Mutating an antibody against a Mesorhizobium DUF982 protein

The starting design is an antibody Fv whose heavy and light chains both rest against a DUF982 domain-containing protein from Mesorhizobium. All structures and binding outcomes here are computed rather than measured. Residues are numbered sequentially along each chain, not by an antibody scheme.

Target sequence: MNDVWFSEPVVIDFEPSGHRKVSSCFEAVECLDLRWPRRARDRAWRSASRVCRDALDGLRSPTEARKTLRKAAKAAGLLA

Starting design: VH: QVHLQQSGAELMKPGASVKISCKATGYDVDEHGTEWVKQRPGHGLEWLGEIDPWIDLLHYNEKFKGKATFTTDTSSNTAYMQLSSLTSEDSAVYYCSRFDPERLQFYWGQGTSVTVSS VL: DIVMTQATPSIPVTPGESVSISCRSNKSLLLNKDLSSLYWFLQRPGQSPRLLIFRASDRASGVPDRFSGSGSGTAFTLRISRVEAADVGIYFCLQKLEYPFTFGAGTKLELK

The two are predicted to dock like this:
Amino acid sequence: MNDVWFSEPVVIDFEPSGHRKVSSCFEAVECLDLRWPRRARDRAWRSASRVCRDALDGLRSPTEARKTLRKAAKAAGLLA
Amino acid sequence: QVHLQQSGAELMKPGASVKISCKATGYDVDEHGTEWVKQRPGHGLEWLGEIDPWIDLLHYNEKFKGKATFTTDTSSNTAYMQLSSLTSEDSAVYYCSRFDPERLQFYWGQGTSVTVSS
Amino acid sequence: DIVMTQATPSIPVTPGESVSISCRSNKSLLLNKDLSSLYWFLQRPGQSPRLLIFRASDRASGVPDRFSGSGSGTAFTLRISRVEAADVGIYFCLQKLEYPFTFGAGTKLELK
């Protein structure tokens, strides 16, 4: 799958792993699927997952995807 | 099956406000986004912005920030755009539209003509 | 803002001819090596716009295969083979890479 890049990264703090600089929709989906705390998998997390996947398919802008990822990280208390 | 029905033409005085409705059938406005577009002869098409309550997204084209306000009403399944402080520059046809990535379709309302008299 | 340019405002055609309509952007619309965030619409007289092409080259449902999109990055072409009278209208491109999303000024296809 070809990646889709953000204009600027989202820096997310995953305890205990430390900070991760998320620069693309693929990395975002990877973080949302594999790293996101189960306690924080709420509506914002589902929205970010959907929008980032749609962006990978060329059906949403990476700007929209970055916005939803950042909002999900903020709601989860993970935004660095 | 998906249909966007807009409110009728509006004749307005300068300085007034107008609210254009866009009633959706075949999907829920709270679960999908709505985009707004302005069309003037000689000025082409201008994207005004979008609202998508499902993903908590609201974005205005900076050119129209303060001019246009987007809302949705779940009970009537209707998206709204309000234009404030109307001038002759606001005389145009306004469309609501929605791109559906699951159906790979772009749906448009029929347009609402706003005429601002001098 | 990303500026979308359709250099030709009007193209006269005879039914049965093929025609190409160009759209250029002042910034690359590449999402990745394979995809560009470029849409083509037709607005027939008195009607709302209708989607023809998304992702630069993918035909929307119900669009005849005589419509084809090509190009990548900053330069895009809509080709219409065997033009019909019903193809008369204004064709415009749209980018949805970054805010604000922007349209080209349109190219009117009209009968000679």
């Amino acid at each position: 799958m070809n990646d889709v890049w953000f204009s600027e990264p989202v820096v997310i703090d995953f305890e205990p792993s430390g900070h991760r600089k998320v620069s693309s929709c693929f990395e975002a989906v990877e973080c949302l699927d594999l790293r996101w705390p189960r306690r924080a998998r709420d509506r914002a997390w589902r929205s970010a997952s959907r929008v980032c996947r749609d962006a990978l398919d060329g059906l949403r802008s990476p700007t929209e995807a970055r916005k939803t990822l950042r909002k999900a990280a903020k709601a989860a208390g993970l935004l660095a | 099956q998906v249909h966007l029905q807009q409110s009728g033409a509006e004749l307005m005085k300068p300085g007034a406000s107008v609210k254009i409705s866009c009633k959706a059938t075949g999907y829920d406005v709270d679960e999908h986004g709505t985009e707004w577009v302005k069309q003037r002869p000689g000025h082409g098409l201008e994207w005004l912005g979008e609202i998508d309550p499902w993903i908590d997204l609201l974005h205005y084209n900076e050119k129209f920030k303060g001019k246009a306000t987007f809302t949705t009403d779940t009970s009537s399944n209707t998206a709204y755009m309000q234009l404030s402080s109307l001038t002759s520059e606001d005389s145009a046809v306004y469309y609501c539209s929605r791109f559906d990535p699951e159906r790979l379709q772009f749906y448009w309302g029929q347009g609402t003509s706003v005429t601002v008299s001098s | 803002d990303i500026v979308m340019t359709q250099a030709t405002p009007s193209i006269p055609v005879t039914p049965g001819e093929s025609v190409s309509i160009s759209c250029r952007s002042n910034k690359s619309l590449l999402l990745n090596k394979d995809l560009s965030s470029l849409y083509w619409f037709l607005q027939r007289p008195g009607q709302s716009p209708r989607l023809l092409i998304f992702r630069a080259s993918d035909r929307a449902s119900g669009v005849p295969d005589r419509f084809s999109g090509s190009g990548s990055g900053t330069a895009f072409t809509l080709r219409i083979s065997r033009v019909e009278a019903a193809d008369v209208g204004i064709y415009f491109c749209l980018q949805k890479l970054e805010y604000p999303f922007t349209f080209g000024a349109g190219t009117k296809l009209e009968l000679k």

The heavy chain's CDR-H2 loop lies against the target's helices, with salt bridges from heavy D52 to target R60 and from heavy D56 to target K71. Heavy F99, P101 and L104 join light F54 and R55 around target L59. CDR-L1 reaches the target's N-terminus, while CDR-L3 covers target S61 through E64.

The first step is light N32Q/R55Q/L97T. Light N32 and R55 hydrogen-bond to the backbone of target D3 and D57 respectively, and light L97 rests on target P62. Is the variant likely to gain or lose affinity? It is likely to lose a great deal, and the starting design remains the parent. No reliable pose emerges. Backbone hydrogen bonds demand exact reach, which the glutamines may lack, but no single mutation can be blamed.

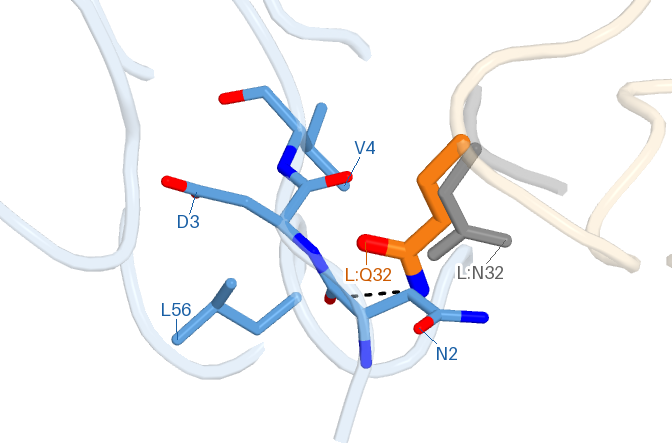
Light N32Q beside target N2, D3, V4 and L56, with the old side chain gray, the new one orange and target residues blue. The close-ups each come from a single predicted structure, whose polar contacts are dashed; the text follows the consensus of the predictions, so the two can differ.

Heavy F99V with light D34T/F101Q replaces two rings, which lie against target L59 and S61, and an aspartate that hydrogen-bonds to target N2. Is binding lost? Yes, predicted binding declines sharply, and the parent stands. The variant cannot be placed with confidence, so it is only an inference that removing the rings leaves gaps in the interface.

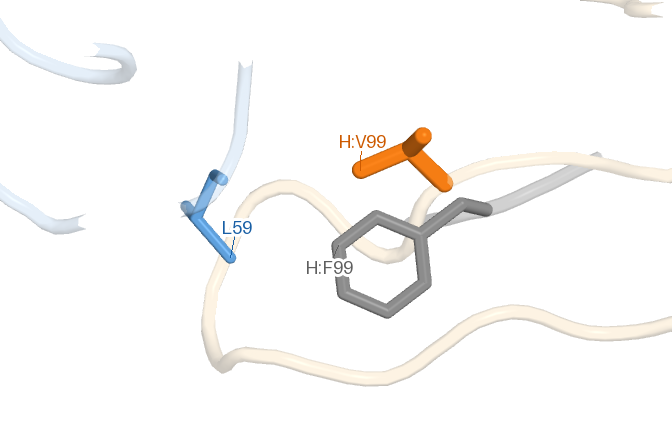
Heavy F99V beside target L59.

Light D34I changes only that hydrogen-bonding partner of target N2. Would you call it a gain or a loss for binding? Seemingly neither: the prediction is a wash, and the parent keeps its aspartate. Isoleucine leans against target N2 instead, suggesting that this hydrogen bond is dispensable.

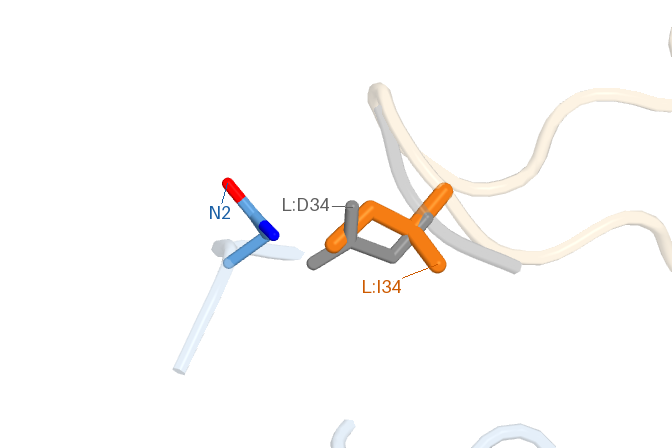
Light D34I beside target N2.

Heavy I55S shrinks a side chain that touches target S47, V51 and T68. Keep or toss? Keep: predicted binding improves greatly, and this becomes the parent. The serine hydrogen-bonds to target S47 through both backbone and side chain, and heavy L57 now reaches target T68. A small polar residue probably lets the loop settle more comfortably against the helices.

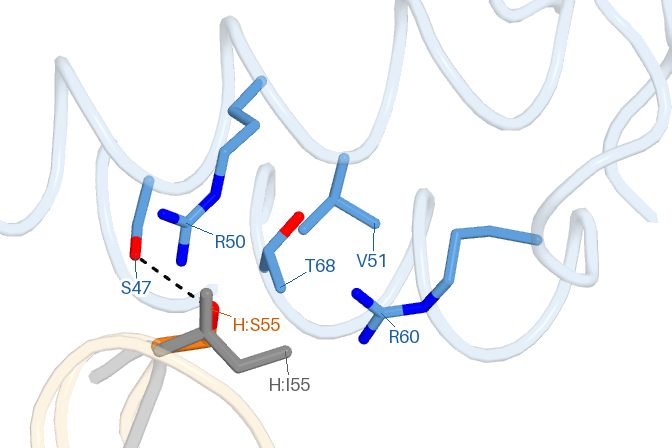
Heavy I55S among target S47, R50, V51, R60 and T68.

Light L35Y/E98D alters two marginal contacts: the leucine grazes target L56, D57 and G58, and the glutamate grazes target T63. Is the pair expected to enhance or reduce affinity? It is expected to enhance it, and both mutations carry forward. The tyrosine lies against target D57 and G58, and the aspartate hydrogen-bonds to target T63. Elsewhere, heavy W54 meets target R46 and light N32 bonds to the backbone of target N2, although heavy E50 loses its packing against target E64. Either mutation could be helping by firming up a loose contact.

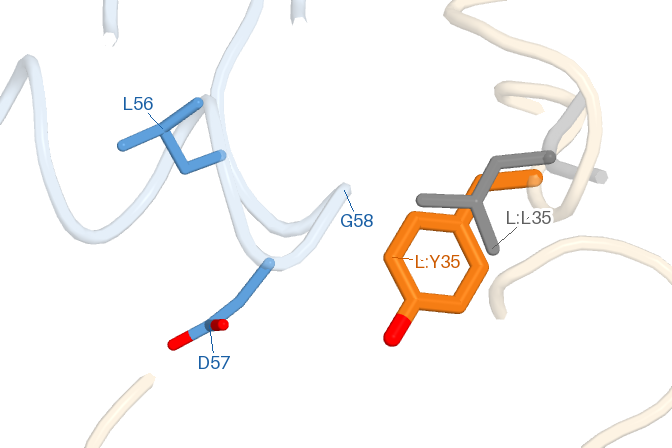
Light L35Y beside target L56, D57 and G58.

Heavy V29I enlarges a CDR-H1 residue that has no lasting contact with the target. Is affinity likely to rise or fall? Likely neither, and the parent is unchanged. The isoleucine also stays clear of the target. Heavy W54 gains a hydrogen bond to target S47 while heavy S55 loses one, perhaps an even trade.

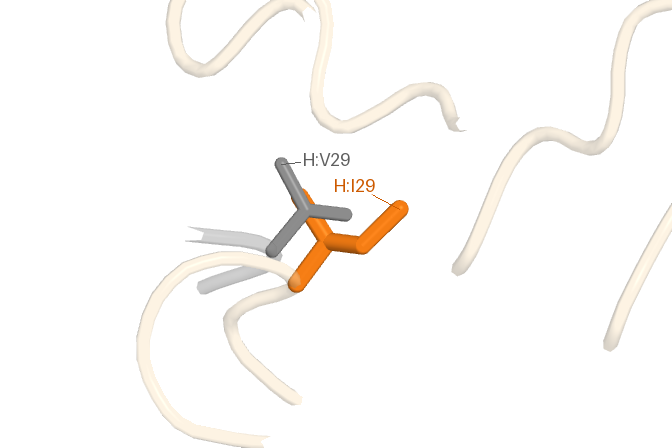
Heavy V29I, with no target residue near enough to draw.

Next comes heavy E31K/D52E/P101R. In the parent, the backbone of heavy E31 bonds to target R50, heavy D52 pairs with target R60, and heavy P101 sits against target D54 and L59. Is binding lost? No, it is predicted to be preserved, though the mutations are not adopted. Heavy E52 bridges both target R50 and R60, and heavy R101 pairs with target D54. However, heavy K31 and R101 bring positive charge near target R50 and R60 respectively, so repulsion may cancel the new attraction.

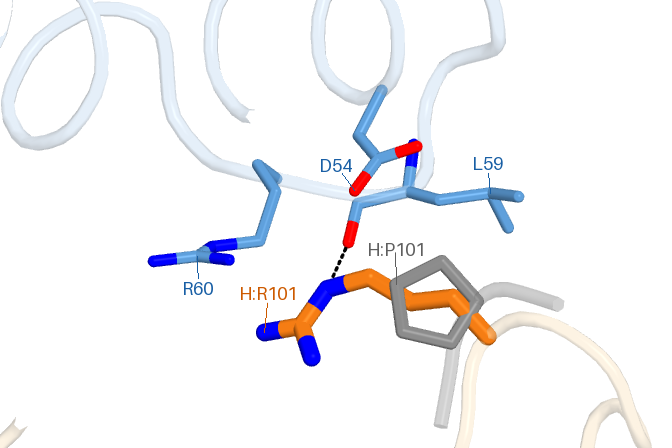
Heavy P101R beside target D54, L59 and R60.

Heavy E31K/P101R changes the same partners of target R50, D54 and L59 but leaves heavy D52 alone. Is this a gain or a loss, in your view? The prediction is a loss, so the parent stays. Heavy K31 has no steady contact, and heavy R101, though paired with target D54, lies near both target R50 and R60. Only heavy D52E separates this step from the previous one, which suggests that the glutamate offsets an unfavorable pair of mutations.

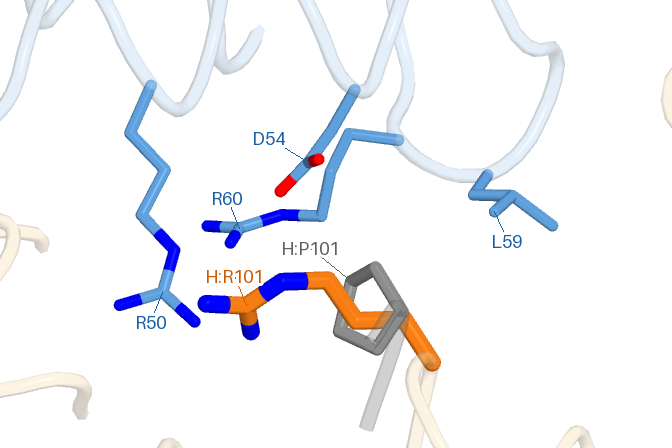
Heavy P101R among target R50, D54, L59 and R60.

Heavy E31K/L58K/P101R takes that pair and also replaces a leucine that just brushes target K67. Keep or toss? Toss: modelled binding is worse than the parent's. Heavy K58 remains peripheral, heavy K31 holds the backbone bond to target R50, and heavy R101 again pairs with target D54 close to R50. One salt bridge apparently does not pay for adding positive charge to this arginine-rich patch.

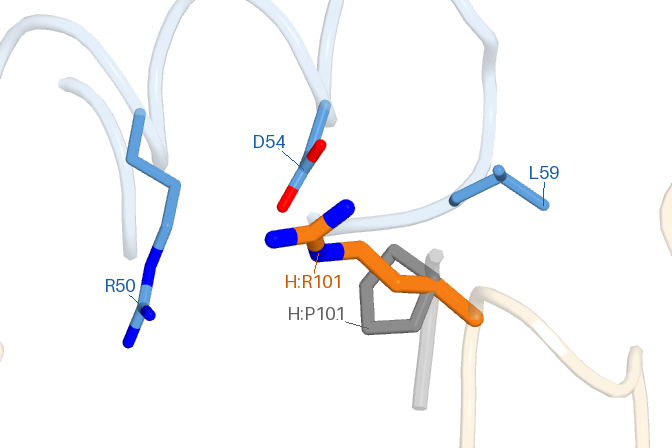
Heavy P101R beside target R50, D54 and L59.

Heavy D52E/D56E with light K96R lengthens the acids paired with target R60 and K71, and changes a lysine that scarcely reaches target S61. Is this expected to enhance or reduce affinity? It is expected to enhance it, and the variant becomes the parent. Heavy E52 spans target R50 and R60, and R50 also gains a salt bridge from heavy E31 and packing from heavy H32. Heavy E56 touches target K71 but loses its polar bonds there, heavy S55 loses a hydrogen bond to target S47, and light R96 stays marginal. The longer reach of heavy E52 is a plausible cause, though this step does not isolate it.

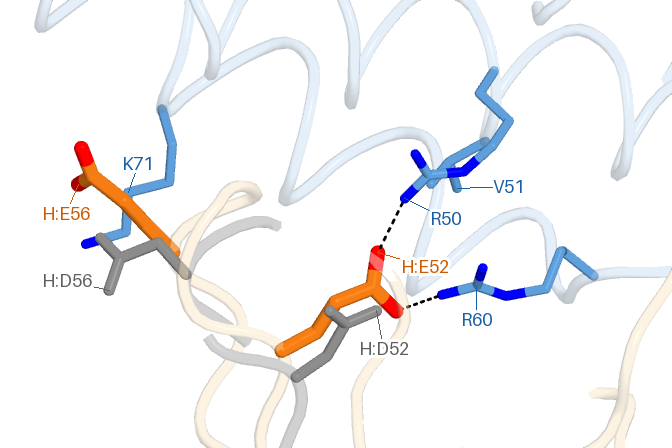
Heavy D52E/D56E among target R50, V51, R60 and K71.

Consider heavy S55I with light Y35N/F101Y. The serine now only skims target S47, T68 and K71, the tyrosine covers target D57 and G58, and the phenylalanine meets target S61 and E64. Is the variant likely to gain or lose affinity? It is likely to lose heavily, and is set aside. Heavy I55 regains its original contacts and light Y101 hydrogen-bonds to target S61, but light N35 hardly reaches the target. Target R50 loses its salt bridge to heavy E31 and its packing with heavy H32. Bulk at heavy 55 may unseat neighboring contacts, consistent with the earlier benefit of serine.

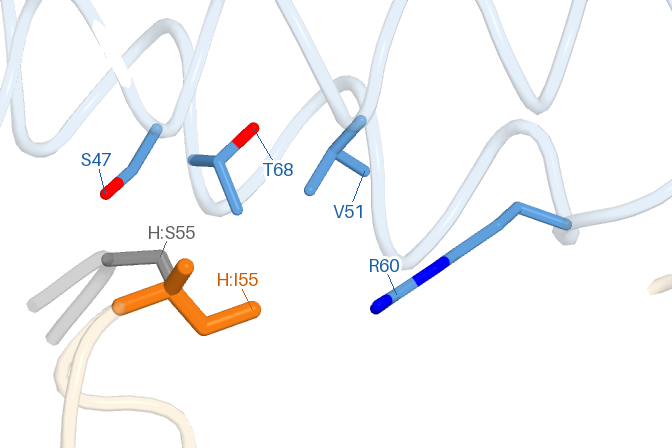
Heavy S55I among target S47, V51, R60 and T68.

Heavy E50Q with light Y99D neutralizes an acid close to target E64 and replaces a ring lying across target T63, E64 and K67. Is binding lost? Yes, computed binding declines, and the parent is retained. Heavy Q50 hydrogen-bonds to target E64 and light D99 forms a salt bridge with target K67, yet these apparently cannot replace the ring's broad packing.

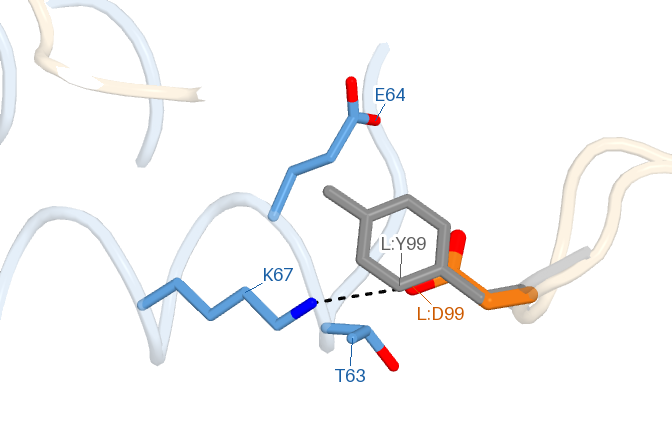
Light Y99D beside target T63, E64 and K67.

Heavy E52Y with light D98K replaces the acid bridging target R50 and R60 and the acid bonded to target T63. Would you expect a gain or a loss? A large loss is predicted, and neither mutation is kept. The tyrosine rests against target R60 without salt bridges, and the lysine finds no steady partner. Losing either set of polar contacts could account for the drop.

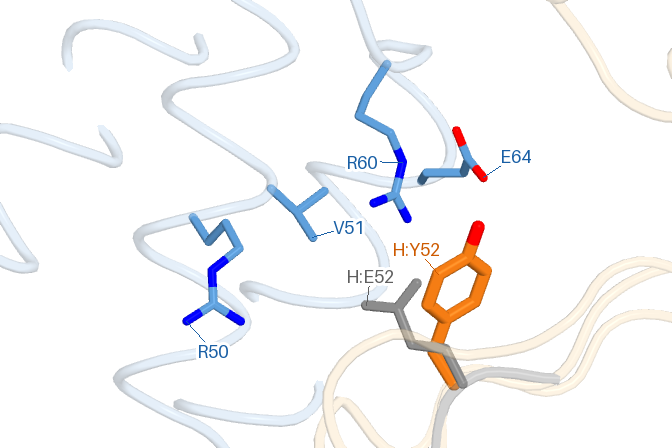
Heavy E52Y among target R50, V51, R60 and E64.

Heavy L104K with light D34R/Y99R puts basic side chains in place of those contacting target L59, target N2 and the target's T63, E64 and K67 patch, respectively. Keep or toss? Toss: predicted binding is far worse. There is no trustworthy pose to inspect, but a charge beside hydrophobic target L59 and the loss of the tyrosine ring are both plausible costs.

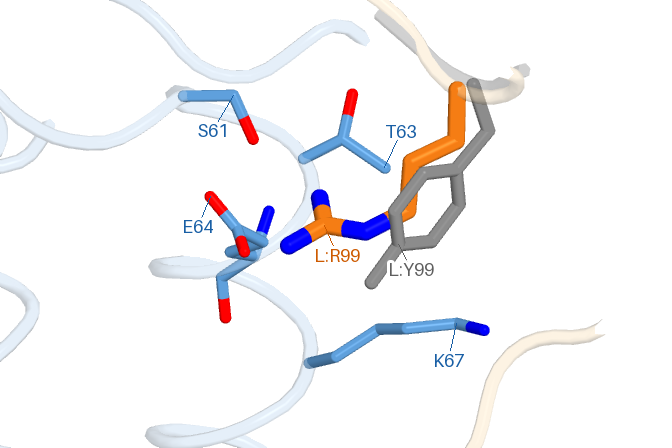
Light Y99R laid onto the parent's pose, near target S61, T63, E64 and K67.

Light R96G/Y99S trims an arginine that grazes target S61 and the same tyrosine over target T63, E64 and K67. Is it expected to enhance or reduce affinity? It is expected to reduce it greatly, so the parent holds. Light S99 retains only a faint contact with target T63, and heavy H32 slips off target R50. Lost aromatic packing again fits, though glycine may also loosen CDR-L3.

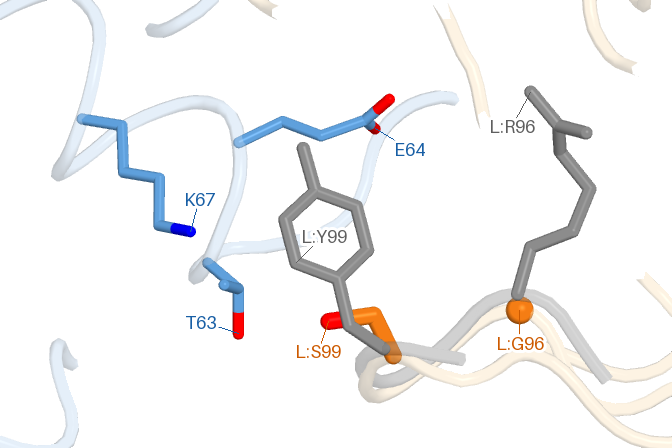
Light R96G/Y99S with target T63, E64 and K67.

Heavy E52F with light L31Y/Y35N changes the bridge to target R50 and R60, a leucine nestled among target V4, G58 and P62, and the ring on target D57 and G58. Is affinity likely to rise or fall? It is likely to fall steeply, and the variant is dropped. Its pose is uncertain. Phenylalanine cannot form salt bridges, and the light-chain mutations may crowd one site while underfilling another.

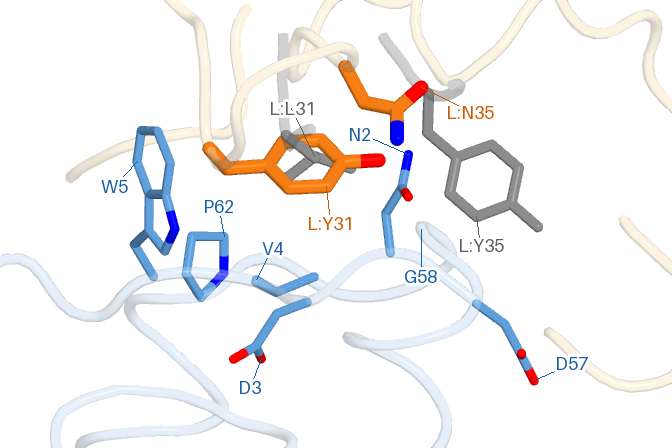
Light L31Y/Y35N near target N2, V4, D57, G58 and P62.

The best design carries heavy D52E/I55S/D56E and light L35Y/K96R/E98D. It is predicted to bind far better than the start, with a confidently modelled interface.

Final design: VH: QVHLQQSGAELMKPGASVKISCKATGYDVDEHGTEWVKQRPGHGLEWLGEIEPWSELLHYNEKFKGKATFTTDTSSNTAYMQLSSLTSEDSAVYYCSRFDPERLQFYWGQGTSVTVSS VL: DIVMTQATPSIPVTPGESVSISCRSNKSLLLNKDYSSLYWFLQRPGQSPRLLIFRASDRASGVPDRFSGSGSGTAFTLRISRVEAADVGIYFCLQRLDYPFTFGAGTKLELK

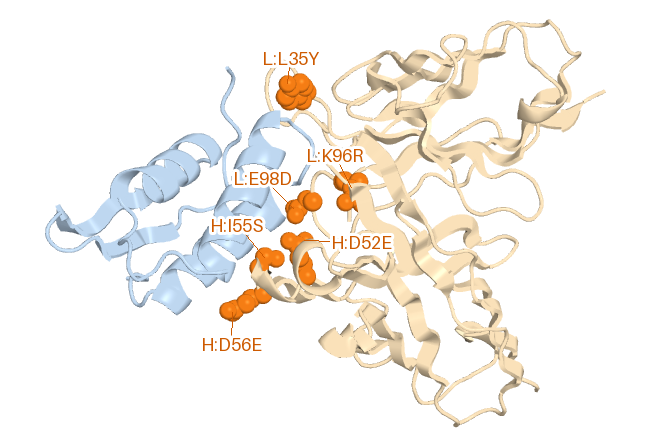
The whole final complex, with the target pale blue, the binder pale orange and side chains that differ from the start as orange spheres.

Against this target, the predictions favor acids facing target R50 and R60, especially a glutamate at heavy 52 long enough to reach both, supported by heavy E31. The clearest single preference is for a small serine over isoleucine at heavy 55. The favored design surrounds target L59 with nonpolar heavy F99, P101 and L104 and light F54. It lays light Y35 on target D57 and G58, spreads light Y99 and F101 over the stretch from target S61 to K67, and offers target T63 a hydrogen bond from light D98. It also retains backbone hydrogen bonds from light N32 and R55. Most of these preferences are inferred from contacts and combined mutations, while single mutations show that light 34 and heavy 29 tolerate isoleucine.

The predictions disfavor adding positive charge at heavy 31 and 101 together, along with variants that put an aromatic ring at heavy 52 or remove the ring at light 99, even when a new salt bridge comes in exchange.